Student: The target is a DUF3718 domain-containing protein from Ferrimonas, possibly just one domain of it: MKALTLTAVTLAASLAIPAQAAMTSAMEQSLIATCKASLTDSKLRFNKTMKVYRVNPYRVLDKLVCNGEDIATFAENHGASNNADYIRDRFLPGRVTIQDIAMHSNHLEVWFEQ

The starting binder is an antibody Fv: VH: QVQLQESGPGLVKPSETLSLTCTVSGFSVDDYDWHWVRQAPGKGLEWLGVISMSGYSLYNTPFTSRLTISVDTSKNQFSLKLSSVTAADTAVYYCARADDGYLDHWGQGTLVTVSS VL: EIVLTQSPDFQSVTPKEKVTITCRASQSVGKQLHWYQQKPDQSPKLLIKHASTLESGIPSRFSGSGSGTDFTLTINSLEAEDAATYYCQQGYRAEATFGQGTKLEIK

In silico complex, binder last:
Amino acid sequence: MKALTLTAVTLAASLAIPAQAAMTSAMEQSLIATCKASLTDSKLRFNKTMKVYRVNPYRVLDKLVCNGEDIATFAENHGASNNADYIRDRFLPGRVTIQDIAMHSNHLEVWFEQ
Amino acid sequence: QVQLQESGPGLVKPSETLSLTCTVSGFSVDDYDWHWVRQAPGKGLEWLGVISMSGYSLYNTPFTSRLTISVDTSKNQFSLKLSSVTAADTAVYYCARADDGYLDHWGQGTLVTVSS
Amino acid sequence: EIVLTQSPDFQSVTPKEKVTITCRASQSVGKQLHWYQQKPDQSPKLLIKHASTLESGIPSRFSGSGSGTDFTLTINSLEAEDAATYYCQQGYRAEATFGQGTKLEIK
């Protein structure tokens, strides 16, 4: 028996995927604030910013890229070496493996004027 | 002077939730990282978790599904909830303040016994 | 997971003698290794932070050394009040780890 029925159903699932990958304006603003707060070189100000903007450092900081640099390198290259050390010591994995390198494909990248 | 004081029930039934509070004086609970550490009778120290100044918590892997640490800024307290307890959760529970990853101030500890 | 192994587990010591306790980490913790004293029925008390920095109020007979994976706590001229259990703890990661403890008793 011949089946002649073709349903030109465009996949509603394909329309949902871009929305799940997109960063919201509120999330972007929170991540930009976090990047900028790292440059204060004050761990108290840095933590207060993350608290106010509801940024979980244990889930976010190992994925956060500020103007093309991971947040610890970003802080260090802008003279905030105390915050760079704080971030590496408290929030980045103590081990870097091939699996950690693969995680970079899921990073949270923000761009902003300094 | 910094003082930490644990409080809560000393006896908890199996399968129930253990709930403890640490009352902080001398410093704001918002300005430091706060830890829970326990010690089973005759055993060593076991780290349970931390709540950071950011308000977010990290837990020791075996406790991830049962443990909640939270802060109440208005009372200058932080707390521990451990669900589904068994006799293995019988221990002295300590709250502690951290600065730069070391625990410089400790509460006096409170014994919690899990028994029918 | 970083595992800290202390040695010895137990030591009986004569007053005024030198005591050495070691802590070995399963991977490098840099200088992020801290020492605590716990007397019977008391809370732990911080002795040494960052491997070698004495906490305020701790007697100078206590000292610490090491970096990376191998660390030592030394008591130069033991006092009777030093009878306690001693723990090392790594602060290299947020998931803190304690050694199993070293119990010192006085002969």

How does it sit on the target?

Tutor: Every structure and outcome here is a computer prediction, not a measurement. H: and L: mark the heavy and light chains, each numbered sequentially, and unprefixed residues are the target's.

CDR-H2 supplies most of the packing, along the stretch from Lys43 to Tyr58. H:Asp30 forms a salt bridge with Lys51, and H:Asp99 another with Lys43, while H:Asp100 lies near the like-charged Asp89. In CDR-L3, the backbones of L:Gly91 and L:Tyr92 hydrogen-bond to Arg90.

Student: The first step is L:G30S, at a CDR-L1 glycine with no lasting target contact. Could it weaken the interaction?

Tutor: Unlikely; predicted binding stays similar. Serine makes no lasting contact either, which probably explains the indifference. The starting design stays.

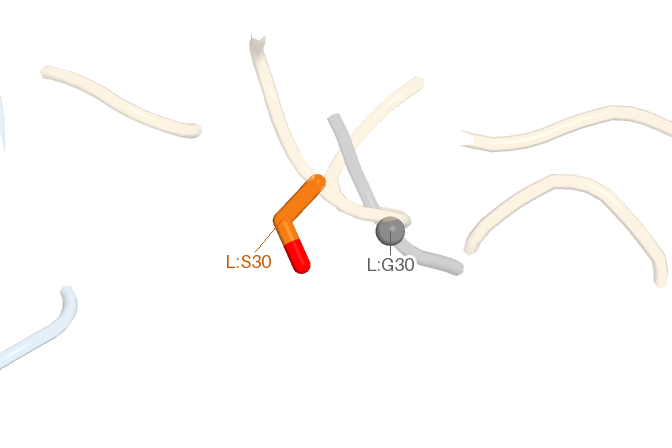
L:G30S, with the old residue gray and the new orange; target residues, blue in close-ups, are too distant to appear. Here and below, any dashes link polar atoms that lie close in one sampled model; the text follows the consensus of the predictions, so the two can differ.

Student: Next come H:S52I, H:S54T, H:S57Y and H:G101I. H:Ser52 rests against Tyr58 and H:Ser54 against Met50 and Pro57, while H:Ser57 grazes Tyr58 and H:Gly101, in CDR-H3, grazes Arg90. Harmful or helpful?

Tutor: Very harmful, the prediction suggests. No reliable pose emerges. Larger side chains may crowd these close approaches, but no single swap can be blamed.

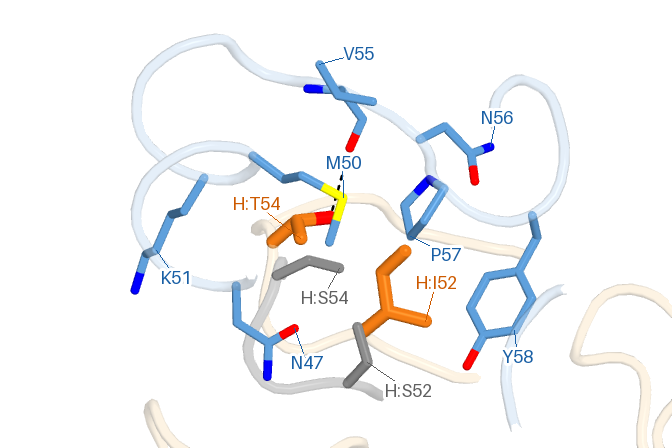
H:S54T and H:S52I, with target residues including Met50, Pro57 and Tyr58.

Student: How would you describe the impact of H:S54R, H:L58P, L:R93Q and L:A94G? Besides that same serine, they replace H:Leu58, which lies against Tyr58, and two CDR-L3 residues that skim the area around Asp89 and Arg90.

Tutor: Strongly negative, as modelled. The binder cannot be placed with confidence. Arginine may be too bulky, and proline may distort CDR-H2.

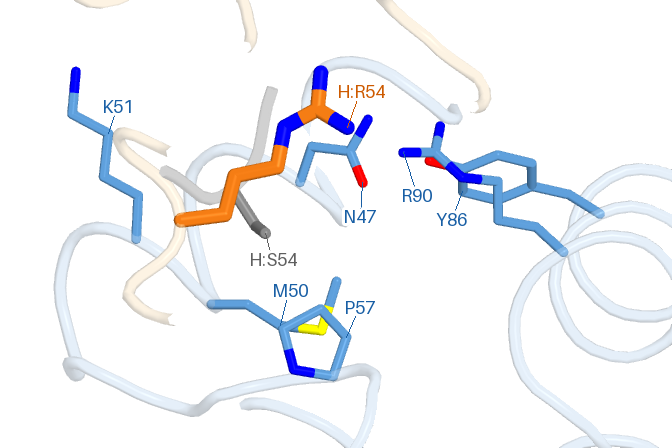
H:S54R, with target residues including Asn47, Met50, Lys51 and Pro57.

Student: H:Ala98 in CDR-H3 has no steady partner, and L:Ala94 only brushes Tyr58, Asp89 and Arg90. Could H:A98D with L:A94S weaken the interaction?

Tutor: Unlikely; the pair is predicted to strengthen it, and both carry forward. H:Asp98 forms a salt bridge with Arg90, as does the unchanged H:Asp33. L:Ser94 meets Tyr58 and hydrogen-bonds to Arg90's side chain and backbone, and H:Asp100 is no longer close to Asp89. Surrounding the arginine with acidic and polar partners plausibly drives the gain, though the two swaps cannot be separated.

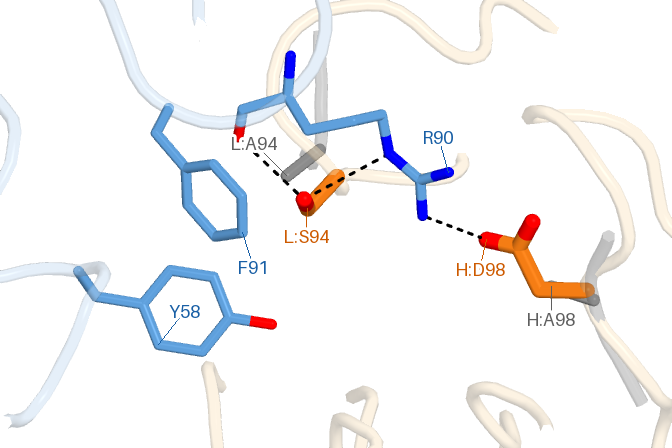
L:A94S and H:A98D, with Tyr58, Arg90 and Phe91.

Student: Is L:A51V harmful or helpful? That CDR-L2 alanine has no stable contact with the target.

Tutor: Helpful, by the prediction, so it joins the best design so far. Valine has no stable contact either, but H:Asp31 now leans on Leu44, and L:Gly91 regains a backbone hydrogen bond to Arg90 lost in the previous step. The effect may be indirect; the valine's own contacts don't explain it.

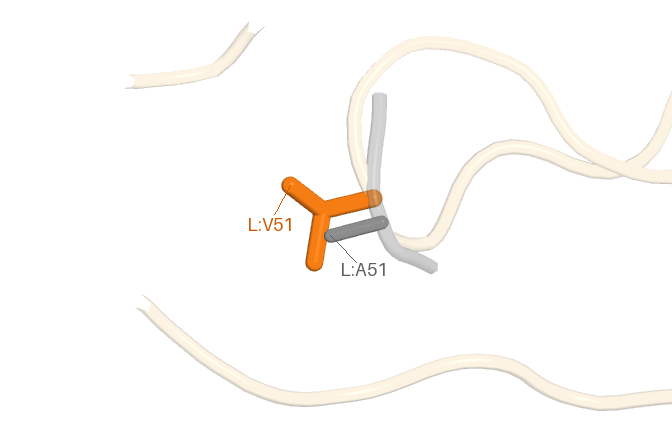
L:A51V, with no target residue near enough to draw.

Student: H:Ser52 touches Tyr58, while L:Tyr92 now lies against Asp89 and hydrogen-bonds to the backbone of Leu92, Pro93 and Gly94. What impact do H:S52T and L:Y92W have?

Tutor: A large negative one is predicted. Threonine still touches Tyr58. Tryptophan covers Leu92 through Gly94 but hydrogen-bonds only to Leu92, and L:Arg93 loses its packing on that loop. The bigger ring may displace useful contacts, though threonine could share the blame.

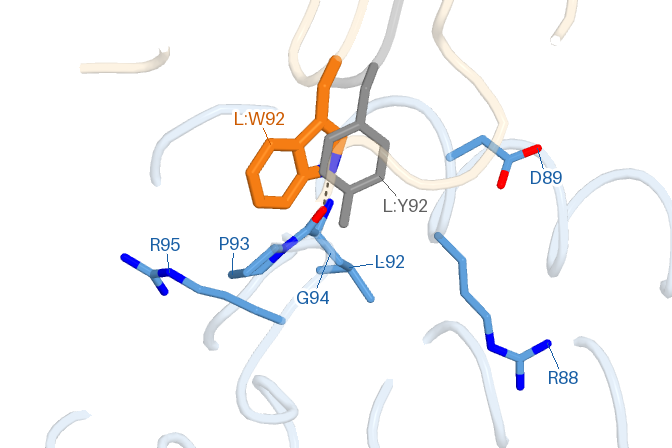
L:Y92W, with target residues including Asp89, Leu92, Pro93 and Gly94.

Student: Could H:S54L, L:G91T, L:Y92R and L:S94N weaken the interaction? H:Ser54 now rests on Pro57, L:Tyr92 holds that target loop, and L:Gly91 and L:Ser94 hydrogen-bond to Arg90.

Tutor: Yes, predicted binding falls sharply. The pose shifts: leucine meets Asn47, Met50 and Lys51, and L:Arg92 pairs with Asp85, but L:Thr91 and L:Asn94 hardly reach Arg90. The H:Asp30 salt bridge also goes. The new contacts seem a poor trade for the old.

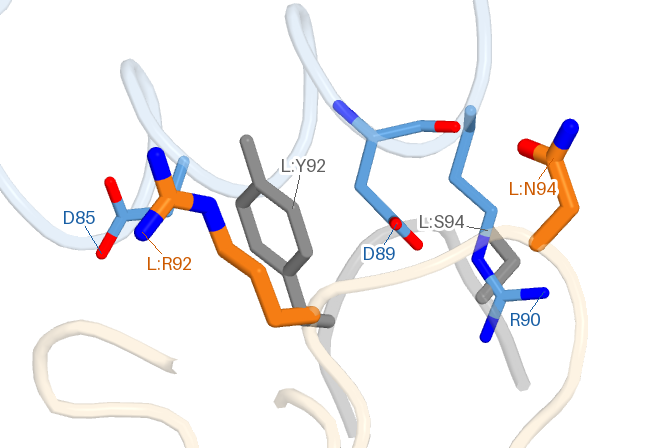
L:Y92R and L:S94N near Asp85, Asp89 and Arg90, with the old binder laid onto the new pose.

Student: And H:S54L alone, replacing the serine beside Pro57: harmful or helpful?

Tutor: Very harmful in the model, with no dependable pose. This isolates the swap and suggests that the site has too little room for leucine, which may also have contributed to the previous loss.

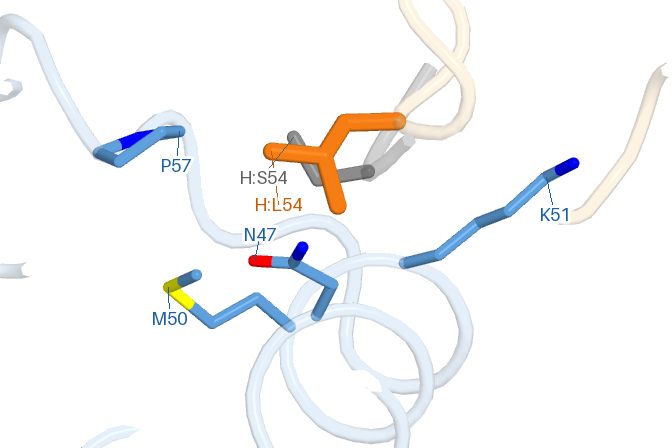
H:S54L, with Asn47, Met50, Lys51 and Pro57.

Student: How would you describe H:S54T with H:G101P? The serine touches Pro57, and the glycine just reaches Arg90.

Tutor: Negative for predicted binding. Threonine adds contacts with Asn47 and Met50, and proline presses against Arg90. However, CDR-L3 loses hydrogen bonds to Asp89 and Arg90, even as L:Arg93 gains a salt bridge with Asp62. Extra bulk may unsettle that polar network.

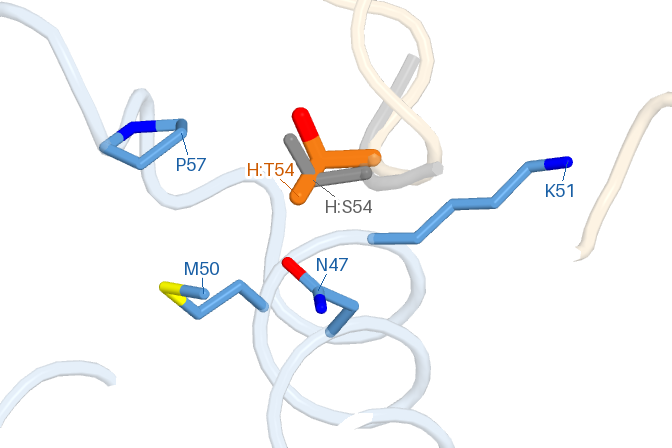
H:S54T, with Asn47, Met50, Lys51 and Pro57.

Student: H:Ser57 skims Tyr58, and H:Asp98 pairs with Arg90. Could H:S57A and H:D98I weaken the interaction?

Tutor: Yes, they are expected to weaken it greatly, and the pose becomes uncertain. Isoleucine cannot form the salt bridge, making it the likelier cause, though neither swap appears alone.

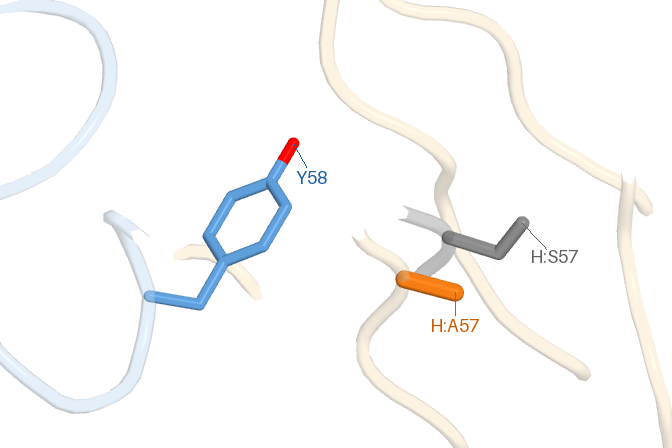
H:S57A, with Tyr58.

Student: Are H:S54L, H:L58Y, L:Q32F and L:Y92M harmful or helpful? The heavy-chain residues touch Pro57 and Tyr58, L:Gln32 in CDR-L1 brushes Asp89 and Arg90, and L:Tyr92 bonds to the target loop.

Tutor: Very harmful, as computed. Phenylalanine settles against Asp89, but methionine loses the tyrosine's hydrogen bonds and H:Tyr58 finds no steady partner. H:Leu54 again reaches Asn47, Met50 and Lys51, while H:Tyr56 lets go of Arg54. Given its result alone, leucine could account for much of this.

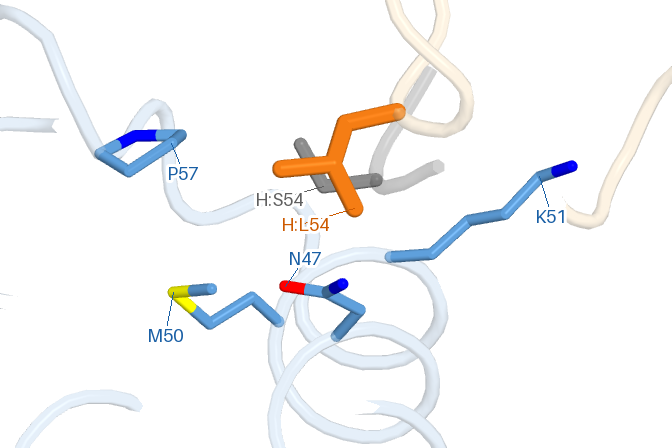
H:S54L, shown beside Asn47, Met50, Lys51 and Pro57.

Student: What is the impact of H:D98E with L:R93Q? The aspartate pairs with Arg90; the arginine lies along Leu92 and Pro93 and shares a backbone hydrogen bond with Asp89.

Tutor: Strongly negative, by the prediction. The binder adopts a different pose, with glutamate engaging Asn56 and Arg59 and glutamine making only glancing contacts. Side-chain length may matter as well as charge at H:98, or the lost arginine packing may be responsible.

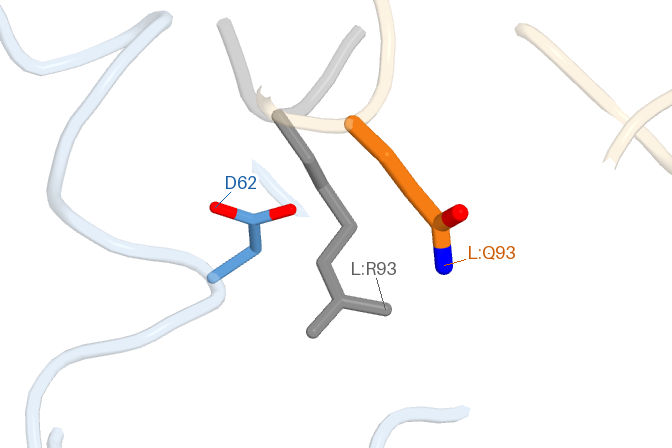
L:R93Q near Asp62, with the old binder laid onto the new pose.

Student: Could H:D31N, H:S52G, L:Y92R and L:E95Q weaken the interaction? H:Asp31 in CDR-H1 touches Leu44 and pairs with Lys48, H:Ser52 meets Tyr58, L:Tyr92 contacts Asp89 and the loop, and L:Glu95 grazes Arg90.

Tutor: Unlikely; modelled binding strengthens, and all four enter the best design so far. L:Arg92 forms a salt bridge with Asp89 and hydrogen-bonds to the backbone of Arg88 and Leu92. H:Asn31 keeps Leu44 but loses Lys48, while H:Gly52 and L:Gln95 touch only lightly. The new charge pair is a plausible reason, but it is not isolated, and L:Y92R also appears in an earlier losing combination.

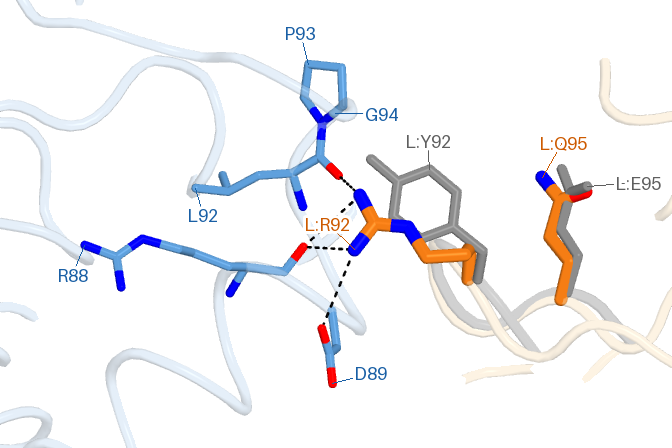
L:Y92R and L:E95Q, with Arg88, Asp89, Leu92, Pro93 and Gly94.

Student: Are H:Y56V, H:L58K, H:G101V and L:S94M harmful or helpful? H:Tyr56 spans Arg54 through Tyr58 and bonds to Arg54's backbone. H:Leu58 and L:Ser94 touch Tyr58, and the serine also bonds to Arg90, which H:Gly101 brushes.

Tutor: Very harmful, the model suggests, leaving no trustworthy pose. Valine lacks tyrosine's broad ring and hydroxyl, and methionine may crowd Arg90, but any of the four could contribute.

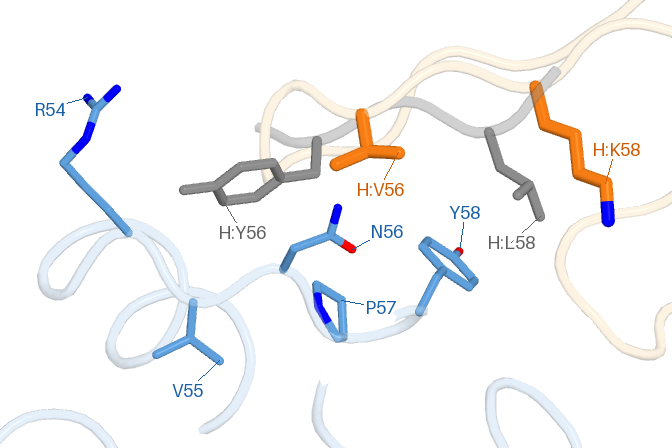
H:Y56V and H:L58K, with Arg54 through Tyr58.

Student: How would you describe the impact of H:M53Y? This CDR-H2 methionine nestles against Lys43 and Asn47.

Tutor: Strongly negative for predicted binding. Tyrosine touches Leu44, Asn47, Lys48 and Lys51, but leaves Lys43, and H:Asn31 loses Leu44. A flexible chain probably fits this helix surface better than a rigid ring.

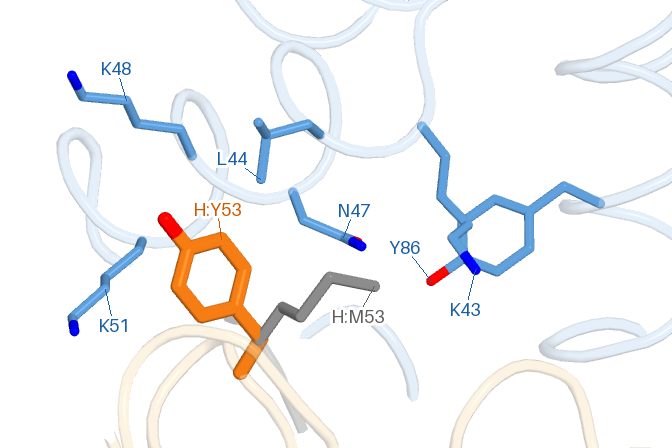
H:M53Y, with target residues including Lys43, Leu44, Asn47 and Lys48.

Student: L:Arg93 contacts Asp89, Leu92 and Pro93, and L:Ser94 contacts Tyr58 and Arg90. Could L:R93D and L:S94Y weaken the interaction?

Tutor: Yes, a large loss is predicted. Both new residues make backbone bonds with Arg90, and tyrosine adds contacts with Tyr86 and Phe91. Yet the salt bridges from H:Asp33 to Arg90 and from L:Arg92 to Asp89 disappear. A bulky ring, or an added acid near Asp89, may disrupt those pairs.

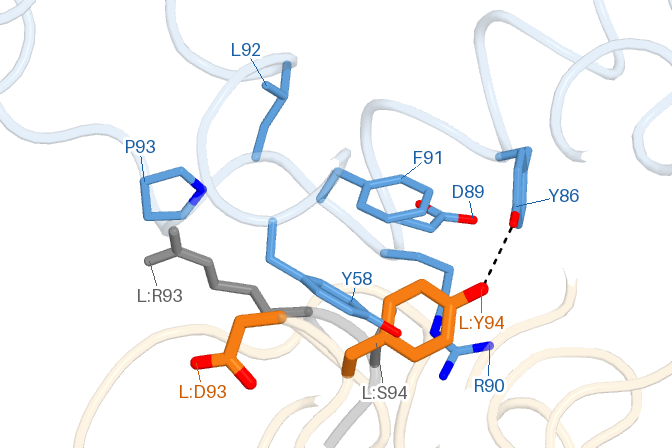
L:S94Y and L:R93D, with target residues including Tyr58, Tyr86, Asp89 and Arg90.

Student: H:Asp30 in CDR-H1 forms a salt bridge with Lys51. Is H:D30R harmful or helpful?

Tutor: Neither, apparently: predicted binding is about the same, and the swap is not kept. Arginine finds no lasting partner, so the bridge seems dispensable, perhaps because water competes for those charges.

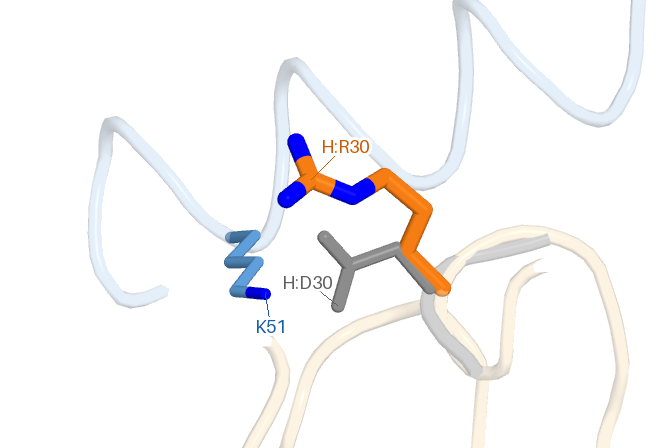
H:D30R, with Lys51.

Student: Which design is best overall?

Tutor: The one carrying H:D31N, H:S52G, H:A98D, L:A51V, L:Y92R, L:A94S and L:E95Q. It is predicted to bind far better than the start, with a confidently modelled interface: VH: QVQLQESGPGLVKPSETLSLTCTVSGFSVDNYDWHWVRQAPGKGLEWLGVIGMSGYSLYNTPFTSRLTISVDTSKNQFSLKLSSVTAADTAVYYCARDDDGYLDHWGQGTLVTVSS VL: EIVLTQSPDFQSVTPKEKVTITCRASQSVGKQLHWYQQKPDQSPKLLIKHVSTLESGIPSRFSGSGSGTDFTLTINSLEAEDAATYYCQQGRRSQATFGQGTKLEIK

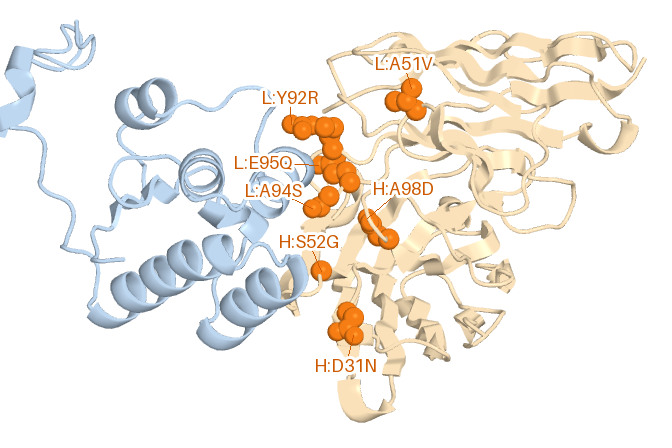
The final complex, with the target pale blue, the binder pale orange and side chains that differ from the start as orange spheres.

Student: So what does this target want from a binder?

Tutor: The predictions favor surrounding Arg90 with aspartates at H:33 and H:98 and hydrogen bonds from the small L:Gly91 and L:Ser94. Next to them, they favor L:Arg92 pairing with Asp89 and L:Arg93 lying along Leu92 and Pro93. Valine at L:51 seems to help indirectly.

In CDR-H2, they favor flexible H:Met53 against the helix, aromatic H:Tyr56 across Arg54 to Tyr58, hydrophobic H:Leu58 on Tyr58, and small residues at H:52 and H:54.

The clearest things to avoid are leucine at H:54 and tyrosine at H:53, each a large predicted loss alone. Combined swaps also argue, less directly, against replacing H:Asp98 or L:Arg93, or putting anything larger than serine at L:94.